A phenylalanine on a strand of the target, with a leucine and a methionine close by, gives this site a greasy patch next to a loop rich in acidic residues. The target is a bacterial nucleotide binding methyltransferase, possibly just one domain of it, and the binder is a nanobody. Every structure and outcome here came from computer prediction, with no laboratory measurement behind it.

Target sequence: MHHFLKANGTFIFSIEHPVFTAEGSQDFIYDEDGNIISFPVDHYFDSGKRTVHFLGQDMTKYHRTITQYFESLRQNGFRVDQLKEPTPGEEMQDIPGMRDEFRRPMMLIFSATNIK

Starting nanobody: QVQLQESGGGLVQAGGSLRLSCAASGRTFSIPVMGWFRQAPGKEREFVAAVFKSSGSTYYADSVKGRFTISRDNAKNTVFLQMNSLKPEDTAVYYCAGEARYLADGVLIVEIYWGKGTQVTVSS

Folding the sequences together gives this model.
């Protein structure tokens, strides 16, 4: 979670998108020819630790639902003003691989105001 | 069918730097995580660093945090390990590794690939 601005009680920050973090692998499923089949979303409502096993090494990531992030902000005295799911701009869409970013969200941006 | 080729090893004085490269060929699209392991004589192979393809997230063994930086150039299918402030205990054979995942005929295939290794020797 990244905190960018706290002026006048306004708060802008980004997280890895819950769709992106849910299954844990954080990658597309490909066929044997390299075509993207899908991006897996699984265990979405099972929030908490995700472990990626890489050759005996456990690498830890965390998953929370959109509701959990929203309610955490609200319960701590923030009003959520805006959500953004950024995609590559038009000028970047011709870069190889960049169009794949439209197949699933990777980041979620909150704009919130401290109302307490 | 992925091949991993390391380069950049050698002899360096303590406090020096080296940059390792690992070039991947074949079905590189199916490798969500790539990384480096090392093995010193008489010791078990140990994890050094890993990087995710999609997010660019990095992970490091405690012994190298702050000194080593892993990066990945997806366009070139190449993973780099920048090793700074090298110590004699960093002396080892460094191996590039990756785990490939893809569907073939409705079956998820998971394959493990290792490079041949590159020697890093840090002298006092």
């Amino acid at each position: 979670m990244h905190h960018f601005l706290k002026a006048n009680g306004t708060f802008i920050f980004s997280i890895e998108h819950p769709v992106f973090t849910a299954e844990g692998s954080q990658d597309f499923i490909y066929d044997e020819d390299g075509n993207i089949i899908s991006f897996p979303v699984d265990h979405y409502f099972d929030s908490g630790k995700r472990t990626v096993h890489f050759l005996g090494q456990d690498m830890t990531k965390y998953h929370r639902t959109i509701t959990q992030y929203f309610e955490s902000l609200r319960q701590n005295g923030f009003r959520v003003d805006q959500l953004k799911e950024p995609t590559p701009g038009e000028e970047m869409q011709d870069i190889p691989g960049m169009r794949d970013e439209f197949r699933r969200p990777m980041m979620l941006i909150f704009s919130a105001t401290n109302i307490k | 069918q992925v091949q991993l080729q390391e380069s950049g090893g050698g002899l360096v004085q303590a406090g020096g730097s080296l940059r390792l490269s690992c070039a991947a060929s074949g079905r590189t699209f199916s490798i969500p995580v790539m990384g480096w392991f090392r093995q010193a004589p008489g010791k078990e192979r140990e994890f050094v660093a890993a990087v995710f393809k999609s997010s660019g997230s990095t992970y490091y063994a405690d012994s190298v945090k702050g000194r080593f930086t892993i990066s990945r150039d997806n366009a070139k299918n190449t993973v780099f390990l920048q090793m700074n402030s090298l110590k004699p205990e960093d002396t080892a054979v460094y191996y590039c590794a990756g785990e490939a995942r893809y569907l073939a005929d409705g079956v998820l295939i998971v394959e493990i690939y290792w490079g041949k290794g590159t020697q890093v020797t840090v002298s006092s």

Numbering runs sequentially along each chain, without an antibody numbering scheme. At the start, the binder's V33, F37, A50 and E99 gathered around that phenylalanine, target F54. CDR2 lay near target F20 and K61, while CDR1 and CDR3 met the acidic loop around target E32. Each design was made from the best so far, the incumbent, and compared with it. All mutations are in the binder.

A104Y, in CDR3, left the binder's predicted hold on the target as it was. The alanine had rested against target E32, and the tyrosine did the same. The much larger ring found no new partner, which suggests spare room here with little to gain from filling it. The starting design stayed the incumbent.

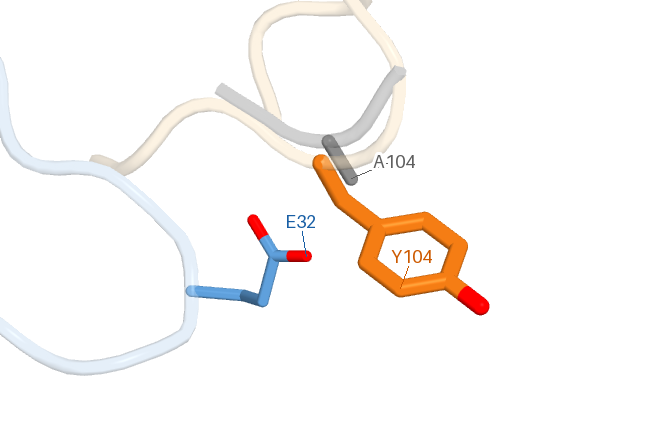
A104Y beside target E32, with the old side chain in gray, the new one in orange and target residues in blue. Here and below, any dashes link polar atoms that lie close in one sampled model; a bond that most other predictions lack is treated as absent in the text.

P32L in CDR1 with Y102N in CDR3 sent predicted binding downward. Leucine sat against target D27 as proline had. Y102, however, had leaned on target E32, and the shorter asparagine only grazed target Y30, D31 and E32. Next door, binder L103 lost its contact with target I29 and its backbone hydrogen bond to target E32. A loosened CDR3 is a plausible cause, though the two mutations were not separated. Both were dropped.

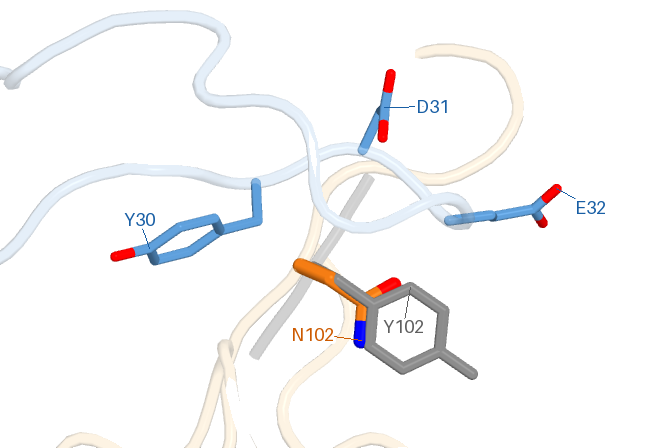
Y102N with target Y30, D31 and E32.

P32G alone kept predicted affinity at the incumbent's level. Glycine all but gave up the contact that proline had made with target D27, so that contact apparently contributed little. The incumbent was unchanged.

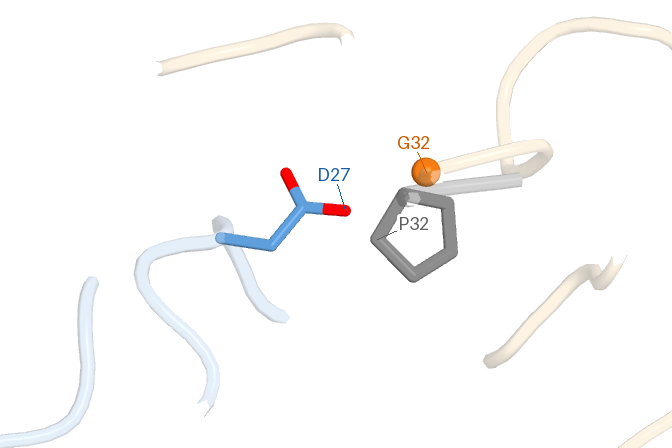
P32G near target D27.

With S30V in CDR1 and S57N in CDR2, modelled binding was stronger than the incumbent's. Position 30 had no consistent target contact before or after. At 57, the serine's hydrogen bond to target K61 gave way to one from asparagine to target E16, and framework F47 picked up target M59. An amide reaches farther than a hydroxyl and pairs well with a carboxylate, which may have helped, but valine could also have acted indirectly on its loop. The pair was carried forward in a new incumbent.

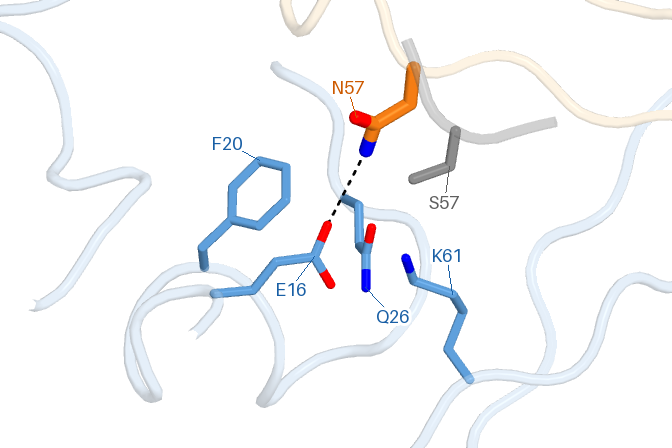
S57N among target E16, F20, Q26 and K61.

The predicted effect of S55D, in CDR2, was strongly negative. Aspartate still lay against target F20, as serine had, but it brought a negative charge close to target E16. Repulsion between the carboxylates is the likely explanation, perhaps compounded by the cost of stripping water from a charge beside an aromatic ring. Binder F47 also lost target F54, and binder E99 lost target L55. Serine was kept.

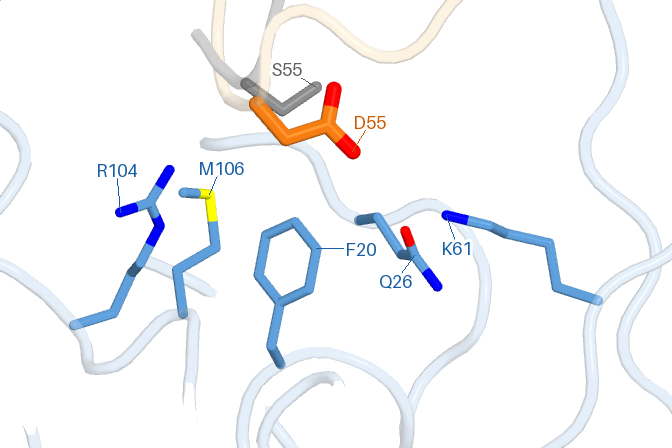
S55D with target F20, Q26, K61, R104 and M106.

Y59F, also in CDR2, loosened the predicted hold. The tyrosine had packed against target V52 and M59, and phenylalanine kept both while adding target K61. The only chemical difference is the hydroxyl, yet the incumbent's model showed no hydrogen bond from it to the target, so the contacts do not explain the loss. Tyrosine stayed.

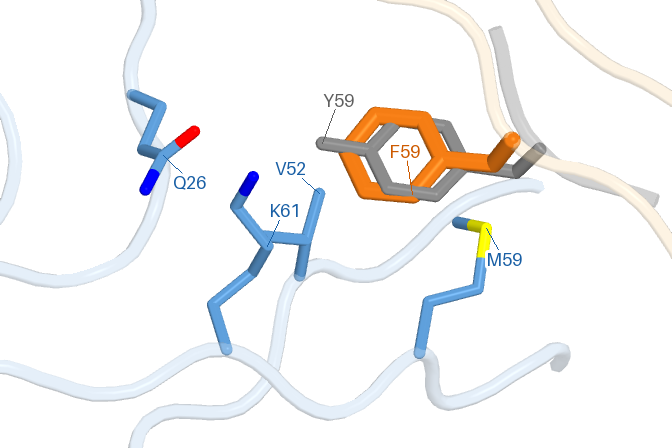
Y59F with target Q26, V52, M59 and K61.

For G35Q at the end of CDR1 together with Y59P, computed binding went steeply downward. Glycine had scarcely reached target F54, whereas glutamine pressed against target F54 and L55. Proline at 59 kept target M59 and traded target V52 for F54. Meanwhile, binder V33 and F37 both lost target F54. Glutamine may have crowded the greasy patch with a polar group, or proline may have distorted its strand while removing a broad aromatic surface. The blame could not be divided, and neither was kept.

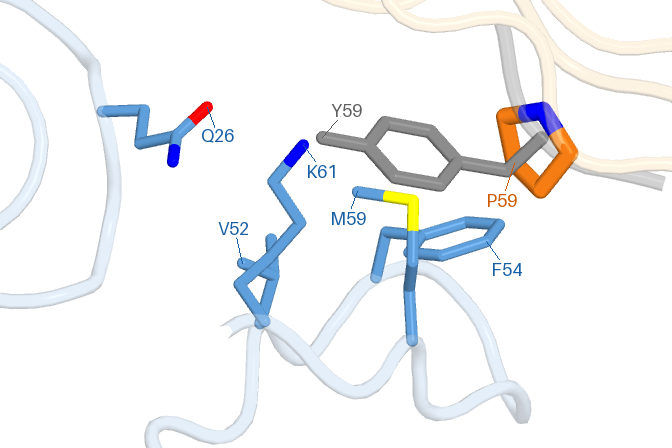
Y59P with target Q26, V52, F54, M59 and K61.

N57P lowered predicted affinity relative to the incumbent. The asparagine's hydrogen bond to target E16 disappeared, and proline merely brushed target F20 and M106. It seems to have surrendered a polar contact without providing real packing in exchange, and its rigid backbone may have shifted CDR2, where binder F52 lost target V52. The mutation was discarded.

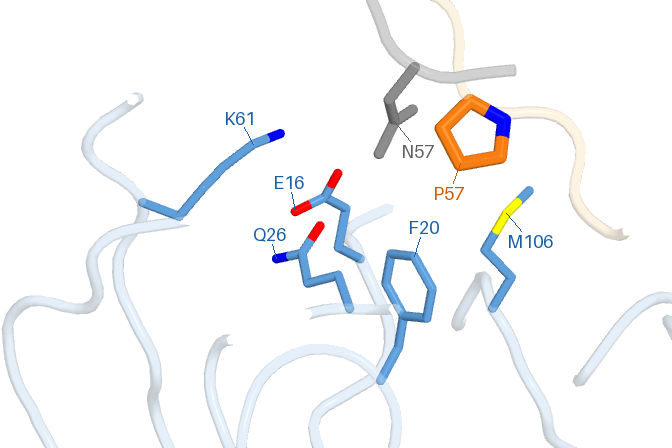
N57P among target E16, F20, Q26, K61 and M106.

With F29S in CDR1, predicted binding was much stronger. The phenylalanine had lain against target D33 and G34 in the acidic loop, and serine instead hydrogen bonded to the backbone of D33. Binder R27 gained a hydrogen bond to the backbone of target E32, while binder F52 and Y59 both came onto target F54, although binder F37 left it. One reading is that a bulky hydrophobic ring suited this polar loop poorly, and removing it let the whole nanobody settle differently. This became the incumbent.

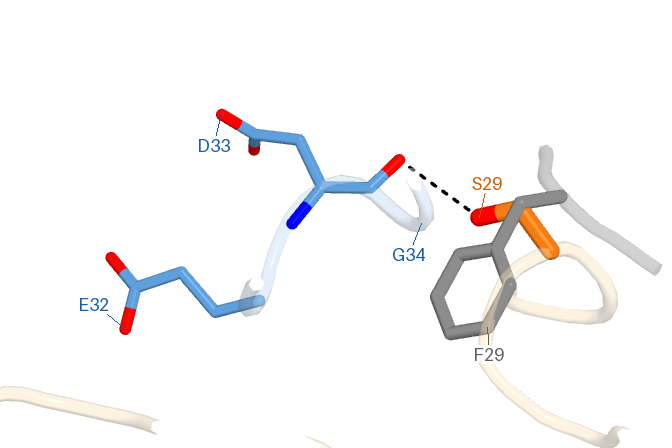
F29S beside target E32, D33 and G34.

The modelled effect of P32V with N57I was positive. Valine packed against target Y30, just as proline did in the incumbent. The asparagine, by now bonded to target Q26, gave way to an isoleucine that packed against target F20 and M106. A branched hydrocarbon is a natural match for phenylalanine and methionine, and apparently it could replace a hydrogen bond here by making the contact that proline at 57 had barely managed. Binder V33 also gained target L55. Position 57 is the more obvious explanation, but it was not isolated, and both mutations passed into the new incumbent.

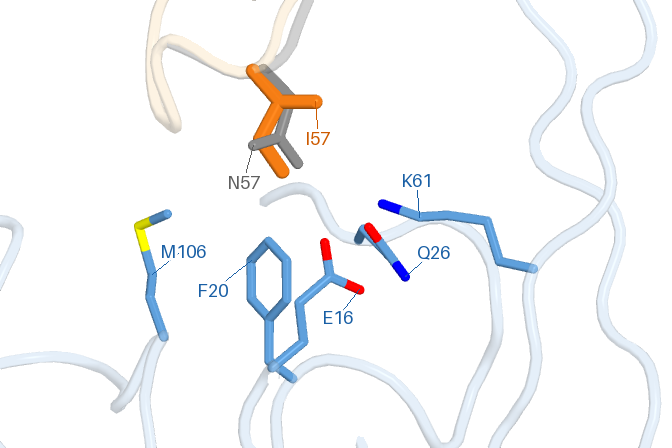
N57I among target E16, F20, Q26, K61 and M106.

R101Y, in CDR3, left the predicted hold looser. Arginine had only skimmed target D27, Y30 and H53, and tyrosine was equally marginal against target F28 and Y30. Such faint contacts explain little. The positive charge may have been useful at a distance near an acidic surface, or arginine may have supported the shape of CDR3. It was retained.

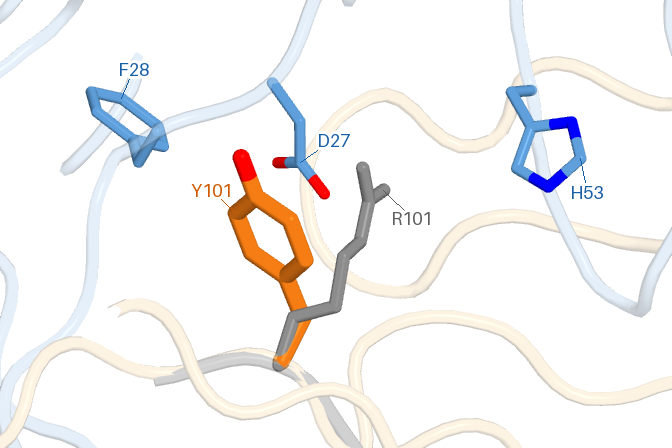
R101Y near target D27, F28 and H53.

M34F in CDR1 with R101W also moved predicted binding downward. Position 34 hardly touched target L55 with either side chain. Tryptophan replaced the arginine's glancing contacts with packing against target S25, while binder V30 lost target E32 and binder F37 lost target Q57. The result fits a preference for arginine over aromatics at 101, though M34F may have contributed. Both were dropped.

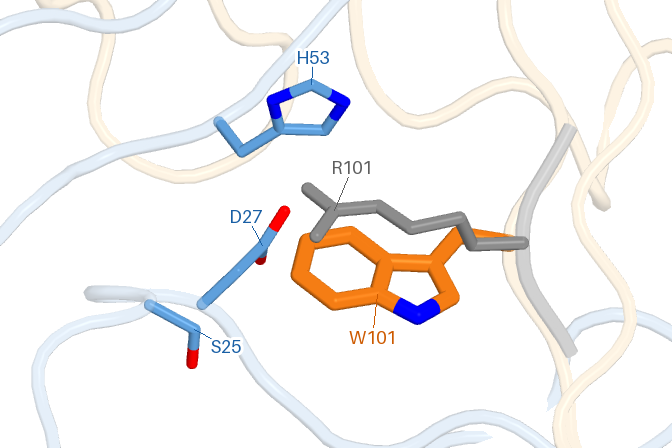
R101W near target S25, D27 and H53.

Y59F, this time with E99K in CDR3, lowered predicted affinity sharply. In this incumbent, Y59 packed against target F54 and M59 and hydrogen bonded to target K61. Phenylalanine still touched M59 and K61 but lost that bond and the F54 contact. E99 had packed against target F54 and L55 and bonded to the backbone of L55. Lysine kept F54, bonded to the backbone of target H53 instead, and let go of L55, as did binder V33. Y59F alone had cost less in an earlier incumbent, so the charge reversal probably added harm, but it was never tested singly. Neither was adopted.

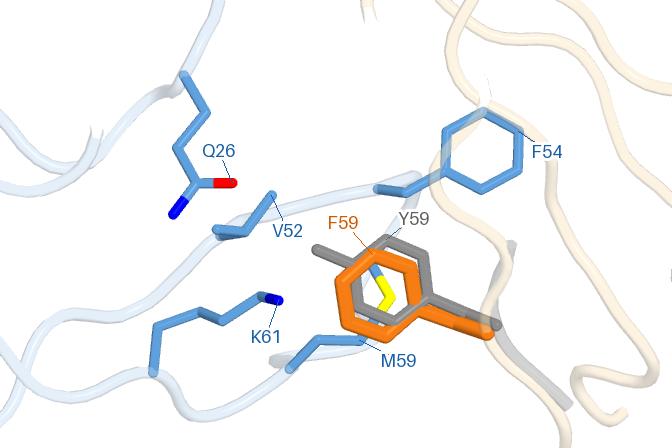
Y59F with target Q26, V52, F54, M59 and K61.

With S29G in place, computed binding was about the same as the incumbent's. The serine's hydrogen bond to the backbone of target D33 vanished, and glycine only grazed target G34. This suggests that the large gain from F29S came mostly from removing the ring, with the new bond adding little. The incumbent stood.

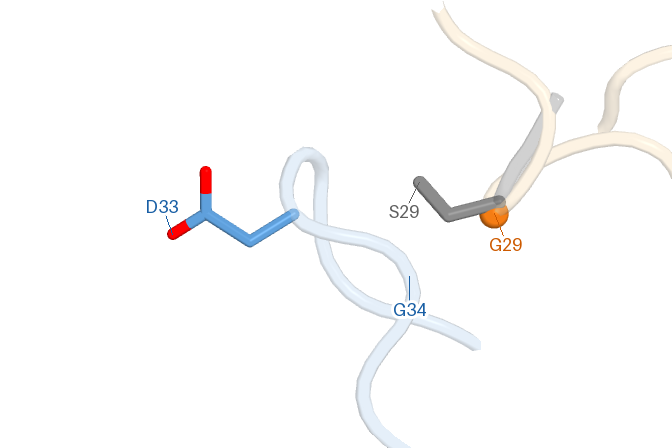
S29G beside target D33 and G34.

The predicted effect of S29R with L103I was neutral. Arginine kept the bond to the backbone of target D33 and added hydrogen bonds to target G34 and N35, with no net benefit. A long polar side chain evidently fitted at 29, so size alone was probably not the phenylalanine's problem. In CDR3, isoleucine reproduced the leucine's packing against target I29 and I37 and its backbone pairing with target Y30 and E32, as is reasonable for a similar aliphatic residue. Neither mutation was carried forward.

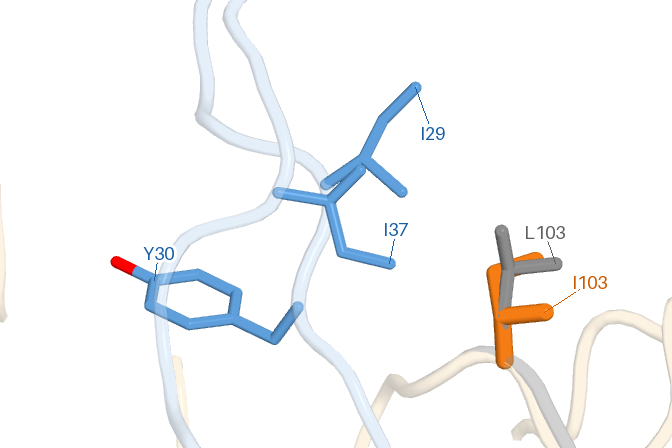
L103I with target I29, Y30 and I37.

S54K, in CDR2, left the predicted hold unchanged. Serine had touched target F28 and hydrogen bonded to target R104. Lysine kept F28, reached target Y30 and the backbone of target G97, and formed a salt bridge with target D100. However, the R104 bond was gone, and binder S55 lost target F20. Gains and losses may have cancelled, particularly as surface salt bridges compete with water. Serine remained.

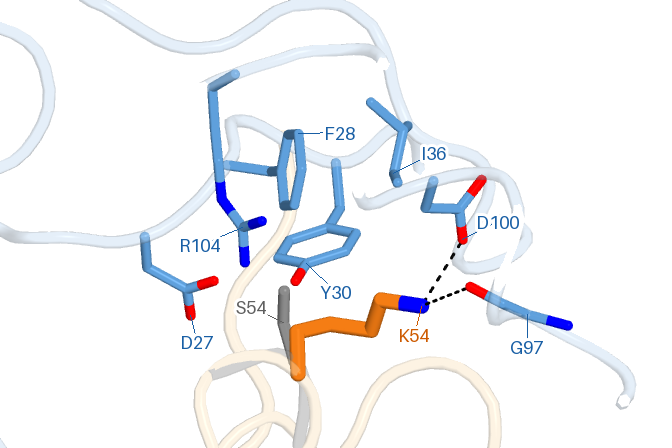
S54K with target F28, Y30, G97, D100 and R104.

The best design overall was therefore the one produced by P32V and N57I. It differed from the start by F29S, S30V, P32V and S57I, and was predicted to bind far better, with a confidently modelled interface.

Final nanobody: QVQLQESGGGLVQAGGSLRLSCAASGRTSVIVVMGWFRQAPGKEREFVAAVFKSSGITYYADSVKGRFTISRDNAKNTVFLQMNSLKPEDTAVYYCAGEARYLADGVLIVEIYWGKGTQVTVSS

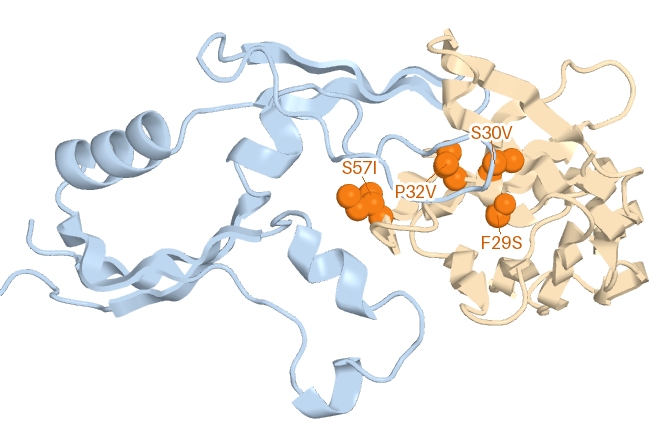
The whole final complex, with the target in pale blue, the binder in pale orange and the side chains that differ from the start as orange spheres.

For this target, the predictions favor hydrophobic cover over F54, L55 and M59, supplied by binder V33, F37, F47, A50, F52 and I112, although those were never varied. Around that core they favor tyrosine at binder 59 and glutamate at 99, each combining packing with a hydrogen bond. Facing target F20 and M106, they favor an uncharged residue such as serine at 55 and, with the caveat that it arrived in a pair, isoleucine at 57. Along the acidic loop, they favor leucine or isoleucine at binder 103, backbone paired with the target, and probably tyrosine at 102 and arginine at 101. Binder 29 accepted serine, glycine or arginine, while 32, 54 and 104 showed some latitude. The predictions argue against phenylalanine at 29 or 59, an acid at 55 near target E16, proline at 57 and aromatics at 101. Less certainly, since they came only in pairs, they also argue against glutamine at 35, proline at 59 and lysine at 99.